Designing a minibinder against mannose-6-phosphate isomerase

A leucine in a surface loop of mannose-6-phosphate isomerase is the landmark of this binding site. Valines on nearby strands extend it into a hydrophobic patch, bordered by charged side chains and exposed backbone.

Target sequence: MIPKINLDNKLKEIEKPWSPIEVARINEYVIRMALFNGEYHWHKHTNEDELFYVYRGSIVIQLRDFPDIVLHEGEMALVPRGVEHCPKALEPSYVLMFEPAVLKSKGD

Starting binder, 85 residues: NEKEDKRQFRKASNEMFKEAQKVLKAIEEVKEKGGDKKRIARRFLRIEKRLAKKIKKEVTNKEQKRDLLRELYLFFRSARKRLAQ

This is the structural model for those sequences.
């Protein structure tokens, strides 16, 4: 039996903001989910792209050298490798990240 | 120009963020200690209206203005639901 993943059940495993959990793996890539609440720190991923998808809530991806991106529920954006960014959320928001498994959430 | 647009957006977004944190704190305080939910809901409405006016005045890029106003609306709709729970 191939198990079904319910994101509403998965998000209950998250205990604190900015602490991603693994949702699923796709070869060398992973789907992680985190609670975004408040403002993270500026960081980048030198060798990894990161795709953000808002499952619940709304976020702003602040970008060093590009216009900031507002993402509402159901929207997504890809932050290319090497792009410095700092996500923030006006309210608690659940966000999926599609990324290589080796990506370090705090940056490199 | 793009630099001025970015500055206007960032300033408005930061102000929204600061007020949003106060709103979320007020909701938690009501849930812990009780309080007059109708009075607090009226306060949230005043904050929302004030922020909307500032965004309309200070953010000149139309797409950015629309994004911020939508985010403001969604936040306060959610805040009112949470207050009522």
């Amino acid at each position: 039996m191939i198990p079904k993943i319910n994101l509403d059940n998965k998000l209950k495993e998250i205990e604190k903001p900015w602490s991603p959990i693994e949702v699923a793996r796709i070869n060398e890539y992973v789907i992680r989910m985190a609670l975004f609440n408040g403002e993270y720190h500026w960081h980048k991923h030198t060798n990894e792209d990161e795709l953000f998808y808002v499952y619940r809530g709304s976020i702003v991806i602040q970008l060093r050298d590009f216009p900031d991106i507002v993402l509402h529920e159901g929207e997504m954006a890809l932050v290319p490798r090497g792009v410095e960014h700092c996500p923030k959320a006006l309210e608690p928001s659940y966000v999926l990240m599609f990324e290589p498994a080796v990506l370090k959430s705090k940056g490199d | 120009n793009e630099k001025e647009d970015k500055r206007q957006f960032r300033k408005a977004s930061n102000e929204m963020f600061k007020e949003a944190q106060k709103v979320l704190k007020a909701i938690e305080e009501v849930k812990e200690k009780g309080g007059d939910k109708k009075r607090i809901a009226r306060r949230f409405l005043r904050i929302e209206k004030r922020l909307a006016k500032k965004i309309k005045k200070e953010v000149t890029n139309k797409e950015q203005k629309r994004d911020l106003l939508r985010e403001l609306y969604l936040f306060f709709r959610s805040a009112r639901k949470r207050l009522a729970q």

The binder lays helices 1 and 3 across the patch, and both touch that leucine, target L90. All structures and binding effects here are computed predictions, not experimental measurements. Each candidate applies script-chosen mutations to the running best, initially the starting binder, and they are carried forward only if the prediction improves.

What does M16→W/R70→L/R82→V do? Binder R70, on helix 3, rests against target H72 and forms a salt bridge with target E75. Binder M16, on helix 1, and R82, on helix 3, only graze target L90 and P92, respectively.

Result: Predicted binding is reduced. No reliable pose emerges, so the cause is unclear, though a lost salt bridge and the bulk of tryptophan are both possibilities.

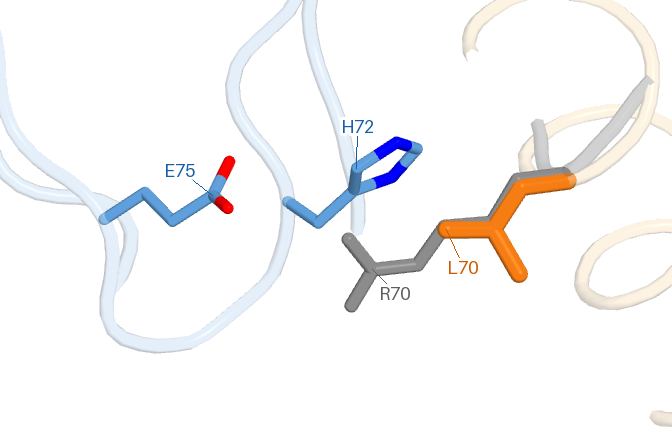
R70→L overlaid on the earlier pose near target H72 and E75, with the old side chain gray, the new one orange and target residues blue. These views use one predicted model apiece and draw its polar contacts as dashes; the text goes by what most predictions agree on, which may be fewer bonds.

What about R70→K/R82→I? This keeps a positive charge facing target H72 and E75, and replaces the arginine brushing target P92 with a branched hydrophobic residue.

Result: The pair is predicted to be deleterious. The binder cannot be placed with confidence, and the effects of the two mutations cannot be separated.

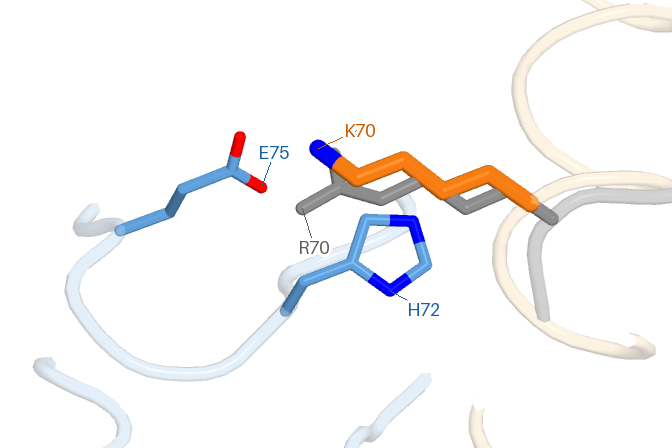
R70→K beside target H72 and E75.

Does adding a hydroxyl with A20→S matter? Binder A20, on helix 1, makes only glancing contact with target L90.

Result: Predicted binding is improved, and S20 joins the running best. The serine sits against target L90 and hydrogen-bonds to its backbone, which probably helps fasten helix 1 to the loop with little added bulk.

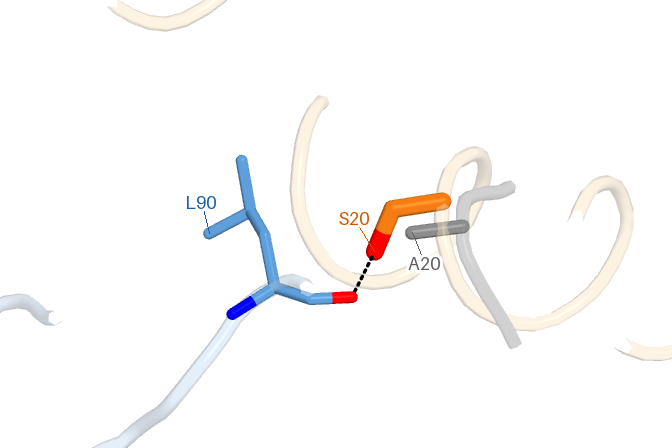
A20→S next to target L90.

How does R10→E/N14→D, which makes helix 1 more acidic, fare? Binder R10 lies against target W42 and Q62, hydrogen-bonds to the L63 backbone and pairs with D68. Binder N14 hydrogen-bonds to target K88.

Result: The predicted effect is negative, with no dependable pose. Aspartate could in principle pair with target K88, but glutamate at position 10 is likely to repel target D68.

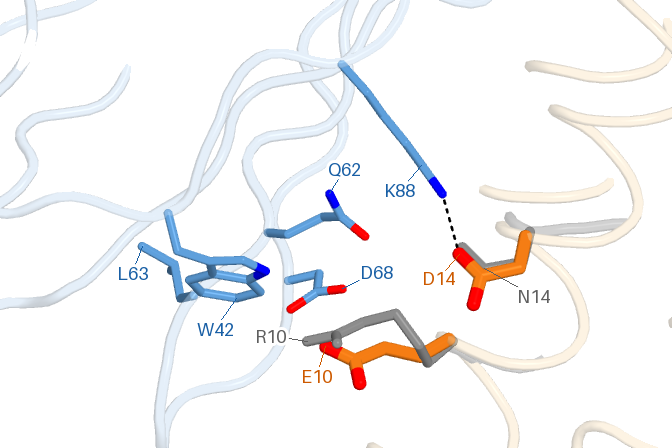
R10→E/N14→D with target W42, Q62, L63, D68 and K88.

What if the same charge reversal comes as R10→E/Q21→I? Besides the arginine paired with target D68, this replaces binder Q21, a helix 1 residue that hydrogen-bonds to the backbone of target L90.

Result: Predicted binding is greatly reduced, and the placement is uncertain. Suspicion again falls on E10, although isoleucine also cannot supply glutamine's side-chain hydrogen bond.

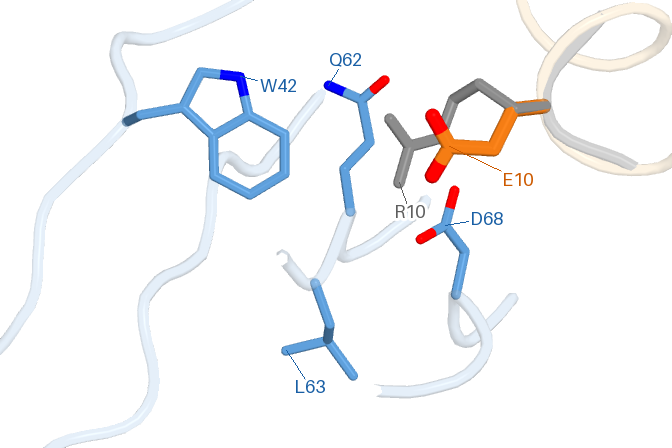
R10→E overlaid on the earlier pose, with target W42, Q62, L63 and D68.

What happens with K6→F/F9→K/S20→F, all on helix 1? Binder K6 bonds to the backbone of target L63 and F66 and pairs with D68. Binder F9 leans on target D68 and V70, while binder S20 holds the target L90 backbone.

Result: This candidate is predicted to be deleterious. The pose shifts, with binder K9 taking over the old lysine's partners, F6 meeting target R64 and F20 touching target L90. Despite some new contacts elsewhere, hydrogen bonds are lost from binder position 20 to target L90, R10 to target L63, and S13 and N14 to target K88, which may outweigh the gains.

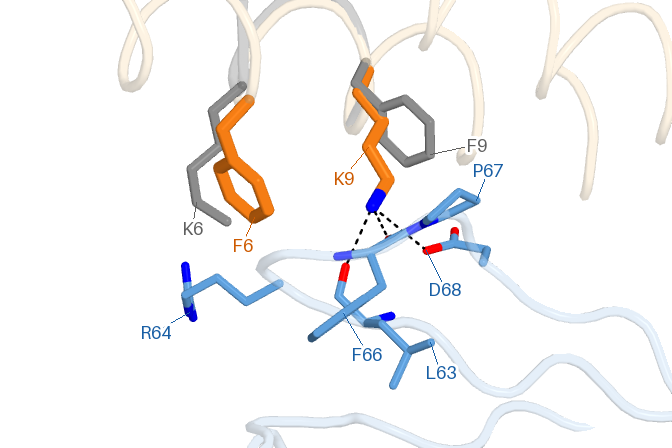
K6→F/F9→K with target L63, R64, F66, P67 and D68, the old binder overlaid on the new pose.

How does helix 1 respond to F9→N/N14→Q/F17→G? Binder F9 touches target D68 and V70, N14 bonds to target K88, and F17 covers target G38, K88, A89 and L90.

Result: The predicted effect is strongly negative, and no trustworthy pose is found. Removing both rings sacrifices hydrophobic surface and glycine tends to destabilize helices, so several causes are plausible.

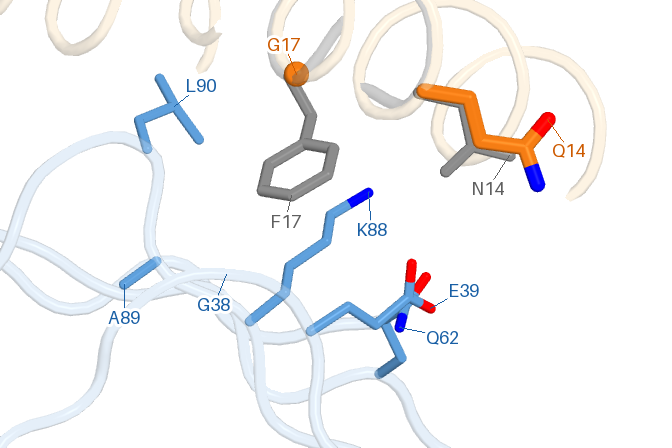
N14→Q/F17→G overlaid on the earlier pose, with target G38, E39, Q62, K88, A89 and L90.

What does N14→M do alone? The binder's asparagine offers a hydrogen bond to target K88.

Result: Predicted binding is sharply reduced. There is no reliable structure to inspect, but methionine is a poor partner for a lysine's charged tip, suggesting that the short polar side chain matters.

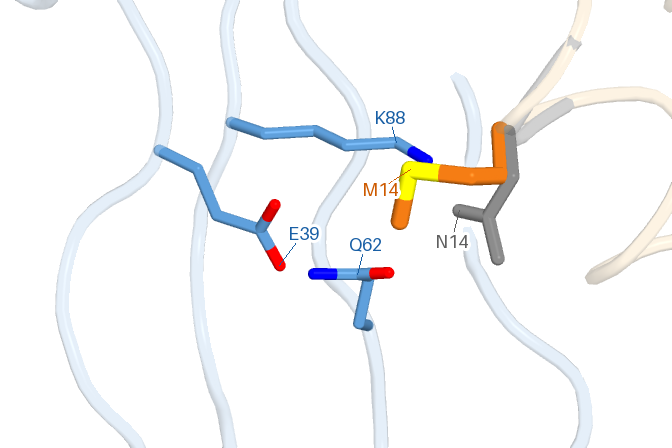
N14→M overlaid on the earlier pose, near target E39, Q62 and K88.

What comes of placing a ring on helix 3 with D67→F? Binder D67 only skims target V70 and H72.

Result: The mutation is predicted to be highly deleterious, leaving the pose unresolved. Such light original contacts do not explain the loss, though the ring may be too large for the space.

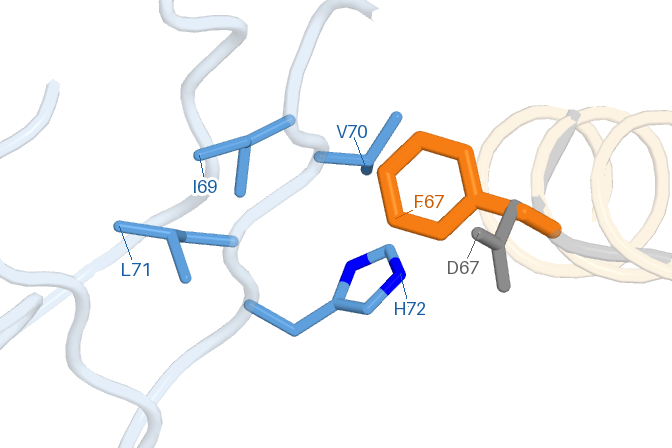
D67→F overlaid on the earlier pose, beside target I69, V70, L71 and H72.

Does shortening a side chain with E71→D make a difference? Binder E71, on helix 3, hydrogen-bonds to target S58 and H72 and lies against V70, H72 and L90.

Result: Predicted binding is greatly reduced, with no convincing pose. Since the charge is unchanged, reach is a likely factor, perhaps along with aspartate's weaker preference for helices.

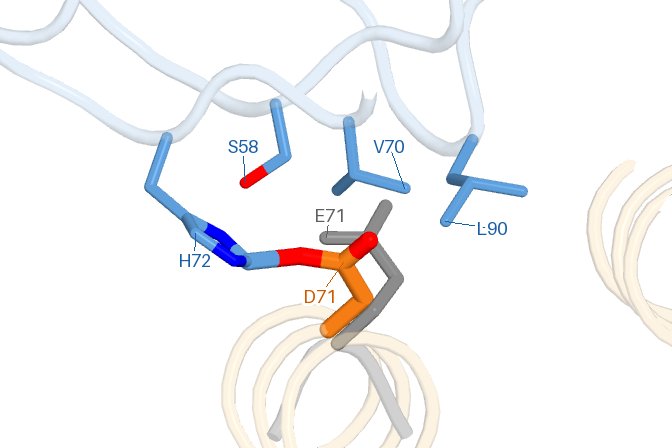
E71→D with target S58, V70, H72 and L90.

And E71→D/L74→M? This shortens the same glutamate over target V70 and L90 while changing binder L74, which touches target H72 from one helical turn away.

Result: The predicted effect is again strongly negative. The binder has no well-defined placement, and flexible methionine apparently cannot make up for aspartate at position 71.

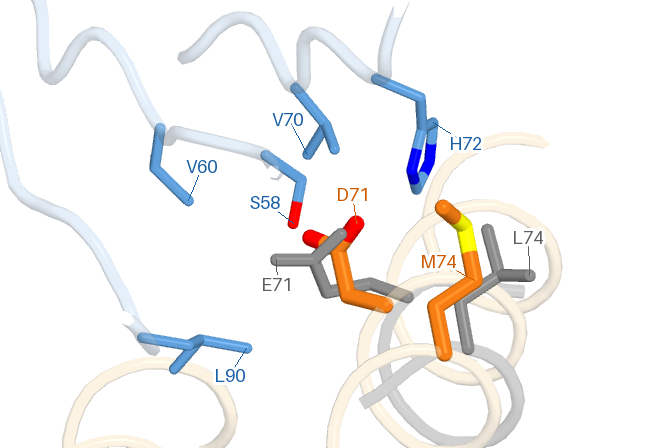
E71→D/L74→M with target S58, V60, V70, H72 and L90.

What follows from K6→N/F17→D/R70→L? Binder K6 and R70 form salt bridges with target D68 and E75, respectively, and binder F17 covers the area around target L90.

Result: The combination is predicted to be very deleterious, and yields no credible pose. It probably loses those charge pairs while putting an acid against hydrophobic surface, but no single mutation can be blamed.

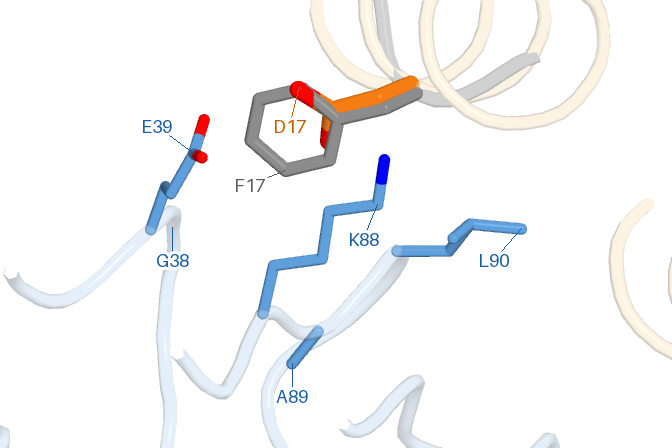
F17→D overlaid on the earlier pose, with target G38, E39, K88, A89 and L90.

How about F17→L/I55→V/R70→K, which keeps each residue's broad character? Binder F17 contacts target G38 and K88 through L90, and R70 meets target H72 and E75. Binder I55, on helix 2, has no persistent target contact.

Result: Predicted binding is much reduced. Without a reliable pose, a change at the interface cannot be distinguished from an effect of V55 on the binder's own fold.

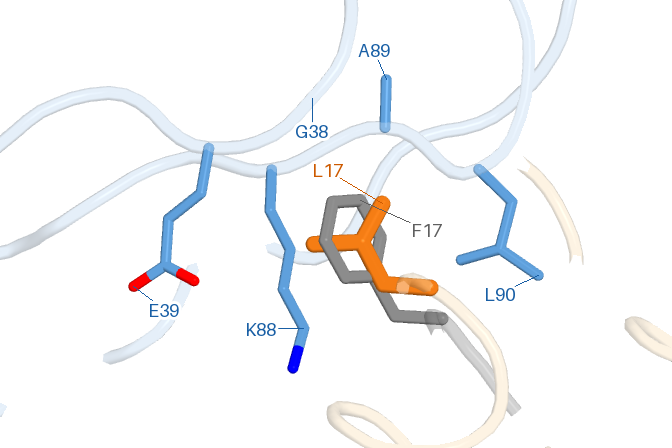
F17→L with target G38, E39, K88, A89 and L90.

What does R82→I do by itself? In the running best, this arginine near the end of helix 3 forms a salt bridge with target E91.

Result: The predicted effect is large and negative, with the pose left in doubt. Isoleucine cannot pair with glutamate, so the lost charge is a plausible cause. Replacing R82 may have hurt the first two candidates too.

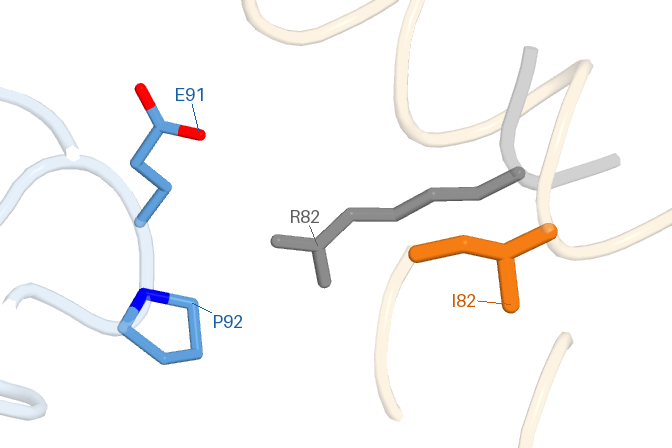
R82→I near target E91 and P92.

Where does S20→T/L24→Y/E71→R lead? On helix 1, binder S20 bonds to target L90 and L24 touches target E91. Binder E71 spans target S58, V70, H72 and L90.

Result: This set is predicted to be strongly deleterious, and no clear pose emerges. All three side chains grow, so crowding around the target loop is possible, as is a penalty for reversing the charge at 71.

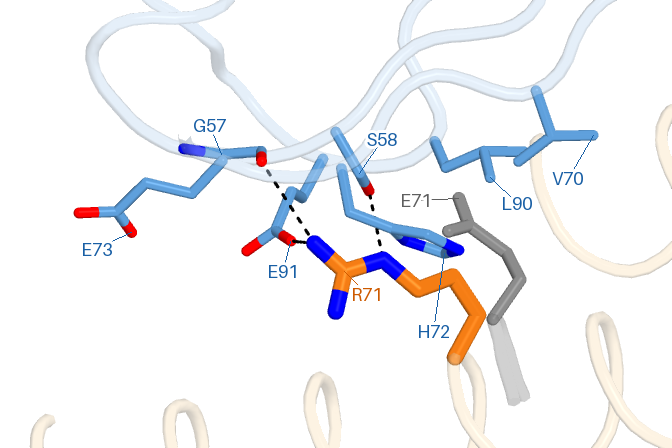
E71→R with target G57, S58, V70, H72, E73, L90 and E91.

What is the effect of L24→M? The binder's branched leucine, resting on target E91, gives way to a longer, more flexible chain.

Result: The mutation is predicted to be beneficial and enters the running best. M24 reaches target P92 as well as E91, and binder R82 gains a hydrogen bond to the target P92 backbone. Methionine may follow the loop's contour more easily.

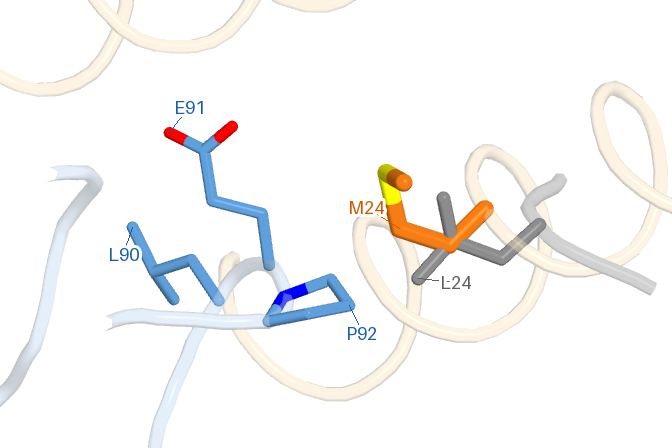
L24→M beside target L90, E91 and P92.

What happens when F9→Q/E71→M makes one position polar and another hydrophobic? Binder F9 lies on target D68 and V70. Binder E71 now bonds to target S58 and touches V70, H72 and L90.

Result: Predicted binding is greatly improved, and both mutations are carried forward. Q9 hydrogen-bonds to the backbone of target D68, and M71 spreads over target S58, I59, V60, V70, H72 and L90, although binder R82 loses its bond to target P92. Methionine plausibly supplies reach without burying a charge, while glutamine suits the polar rim. Neither is tested alone, so the credit stays with the pair.

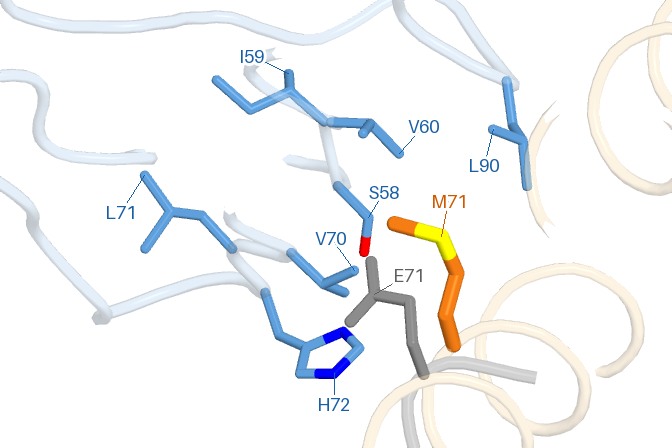
E71→M with target S58, I59, V60, V70, L71, H72 and L90.

How does F17→L/E28→K/R70→K fare in this background? Binder F17 covers target G38, E39 and K88 through L90, and R70 engages target H72 and E75. Binder E28, on helix 1, makes no lasting target contact.

Result: The predicted effect is positive, and this candidate becomes the running best. L17 retains only target L90, K70 retains only target H72, and K28 has no steady partner. Binder M71 also loses touch with target I59, so the contacts do not explain the gain. L17 and K70 fare badly in the earlier candidate with V55, which suggests that the accompanying mutations matter.

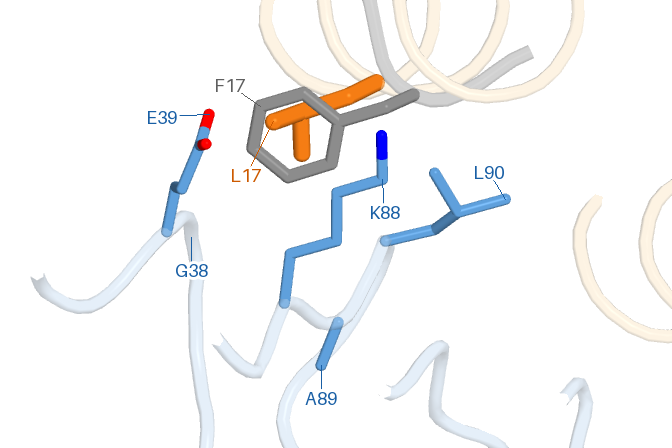
F17→L among target G38, E39, K88, A89 and L90.

Does the extra hydroxyl of F75→Y change anything? Binder F75, on helix 3, presses against target L90 and E91.

Result: Predicted binding is reduced. Tyrosine touches the same residues, so the contacts offer little explanation. Its hydroxyl may be partly shielded from water without gaining a hydrogen bond.

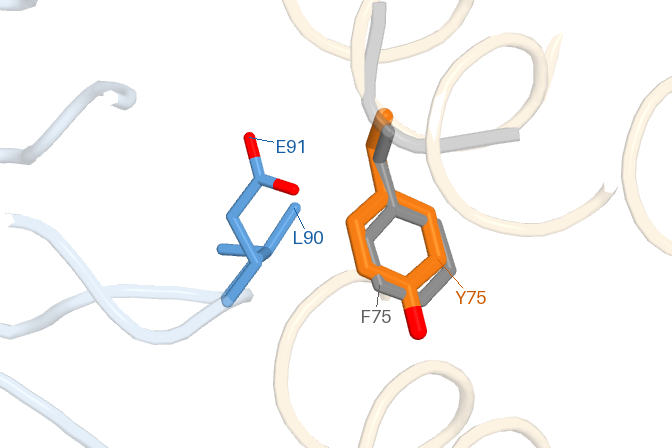
F75→Y against target L90 and E91.

The overall best design carries F9→Q/F17→L/A20→S/L24→M/E28→K/R70→K/E71→M. Its predicted binding is greatly improved over the start, and its interface is modelled with confidence.

Final binder: NEKEDKRQQRKASNEMLKESQKVMKAIKEVKEKGGDKKRIARRFLRIEKRLAKKIKKEVTNKEQKRDLLKMLYLFFRSARKRLAQ

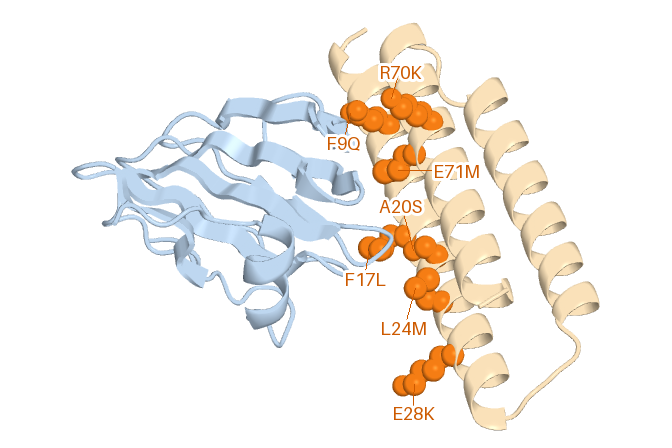
The final complex, with the target pale blue, the binder pale orange and side chains that differ from the start as orange spheres.

The predictions favor a hydrophobic center with a closely fitted polar border. At binder position 71 they favor a long, uncharged methionine reaching target S58, V60 and L90, at least alongside Q9, which bonds to the target D68 backbone. Binder M16, L17 and F75 complete the cover over target L90, and a small serine at 20 bonds to its backbone. Methionine is also preferred to leucine at 24, though it is not among the final design's main contacts.

Around that center, the favored binder keeps positive charges at 6 and 10 for target D68 and at 82 for target E91. Short polar side chains do the rest, with binder S13 and N14 bonding to target K88 and binder S78 to target E91, while binder D67 and K70 meet target H72.

The single mutations argue against methionine at 14, phenylalanine at 67, aspartate at 71, tyrosine at 75 and isoleucine at 82. With less certainty, because they come in combinations, the predictions also disfavor an acid at 10, glycine or aspartate at 17, larger residues at 20 and arginine at 71.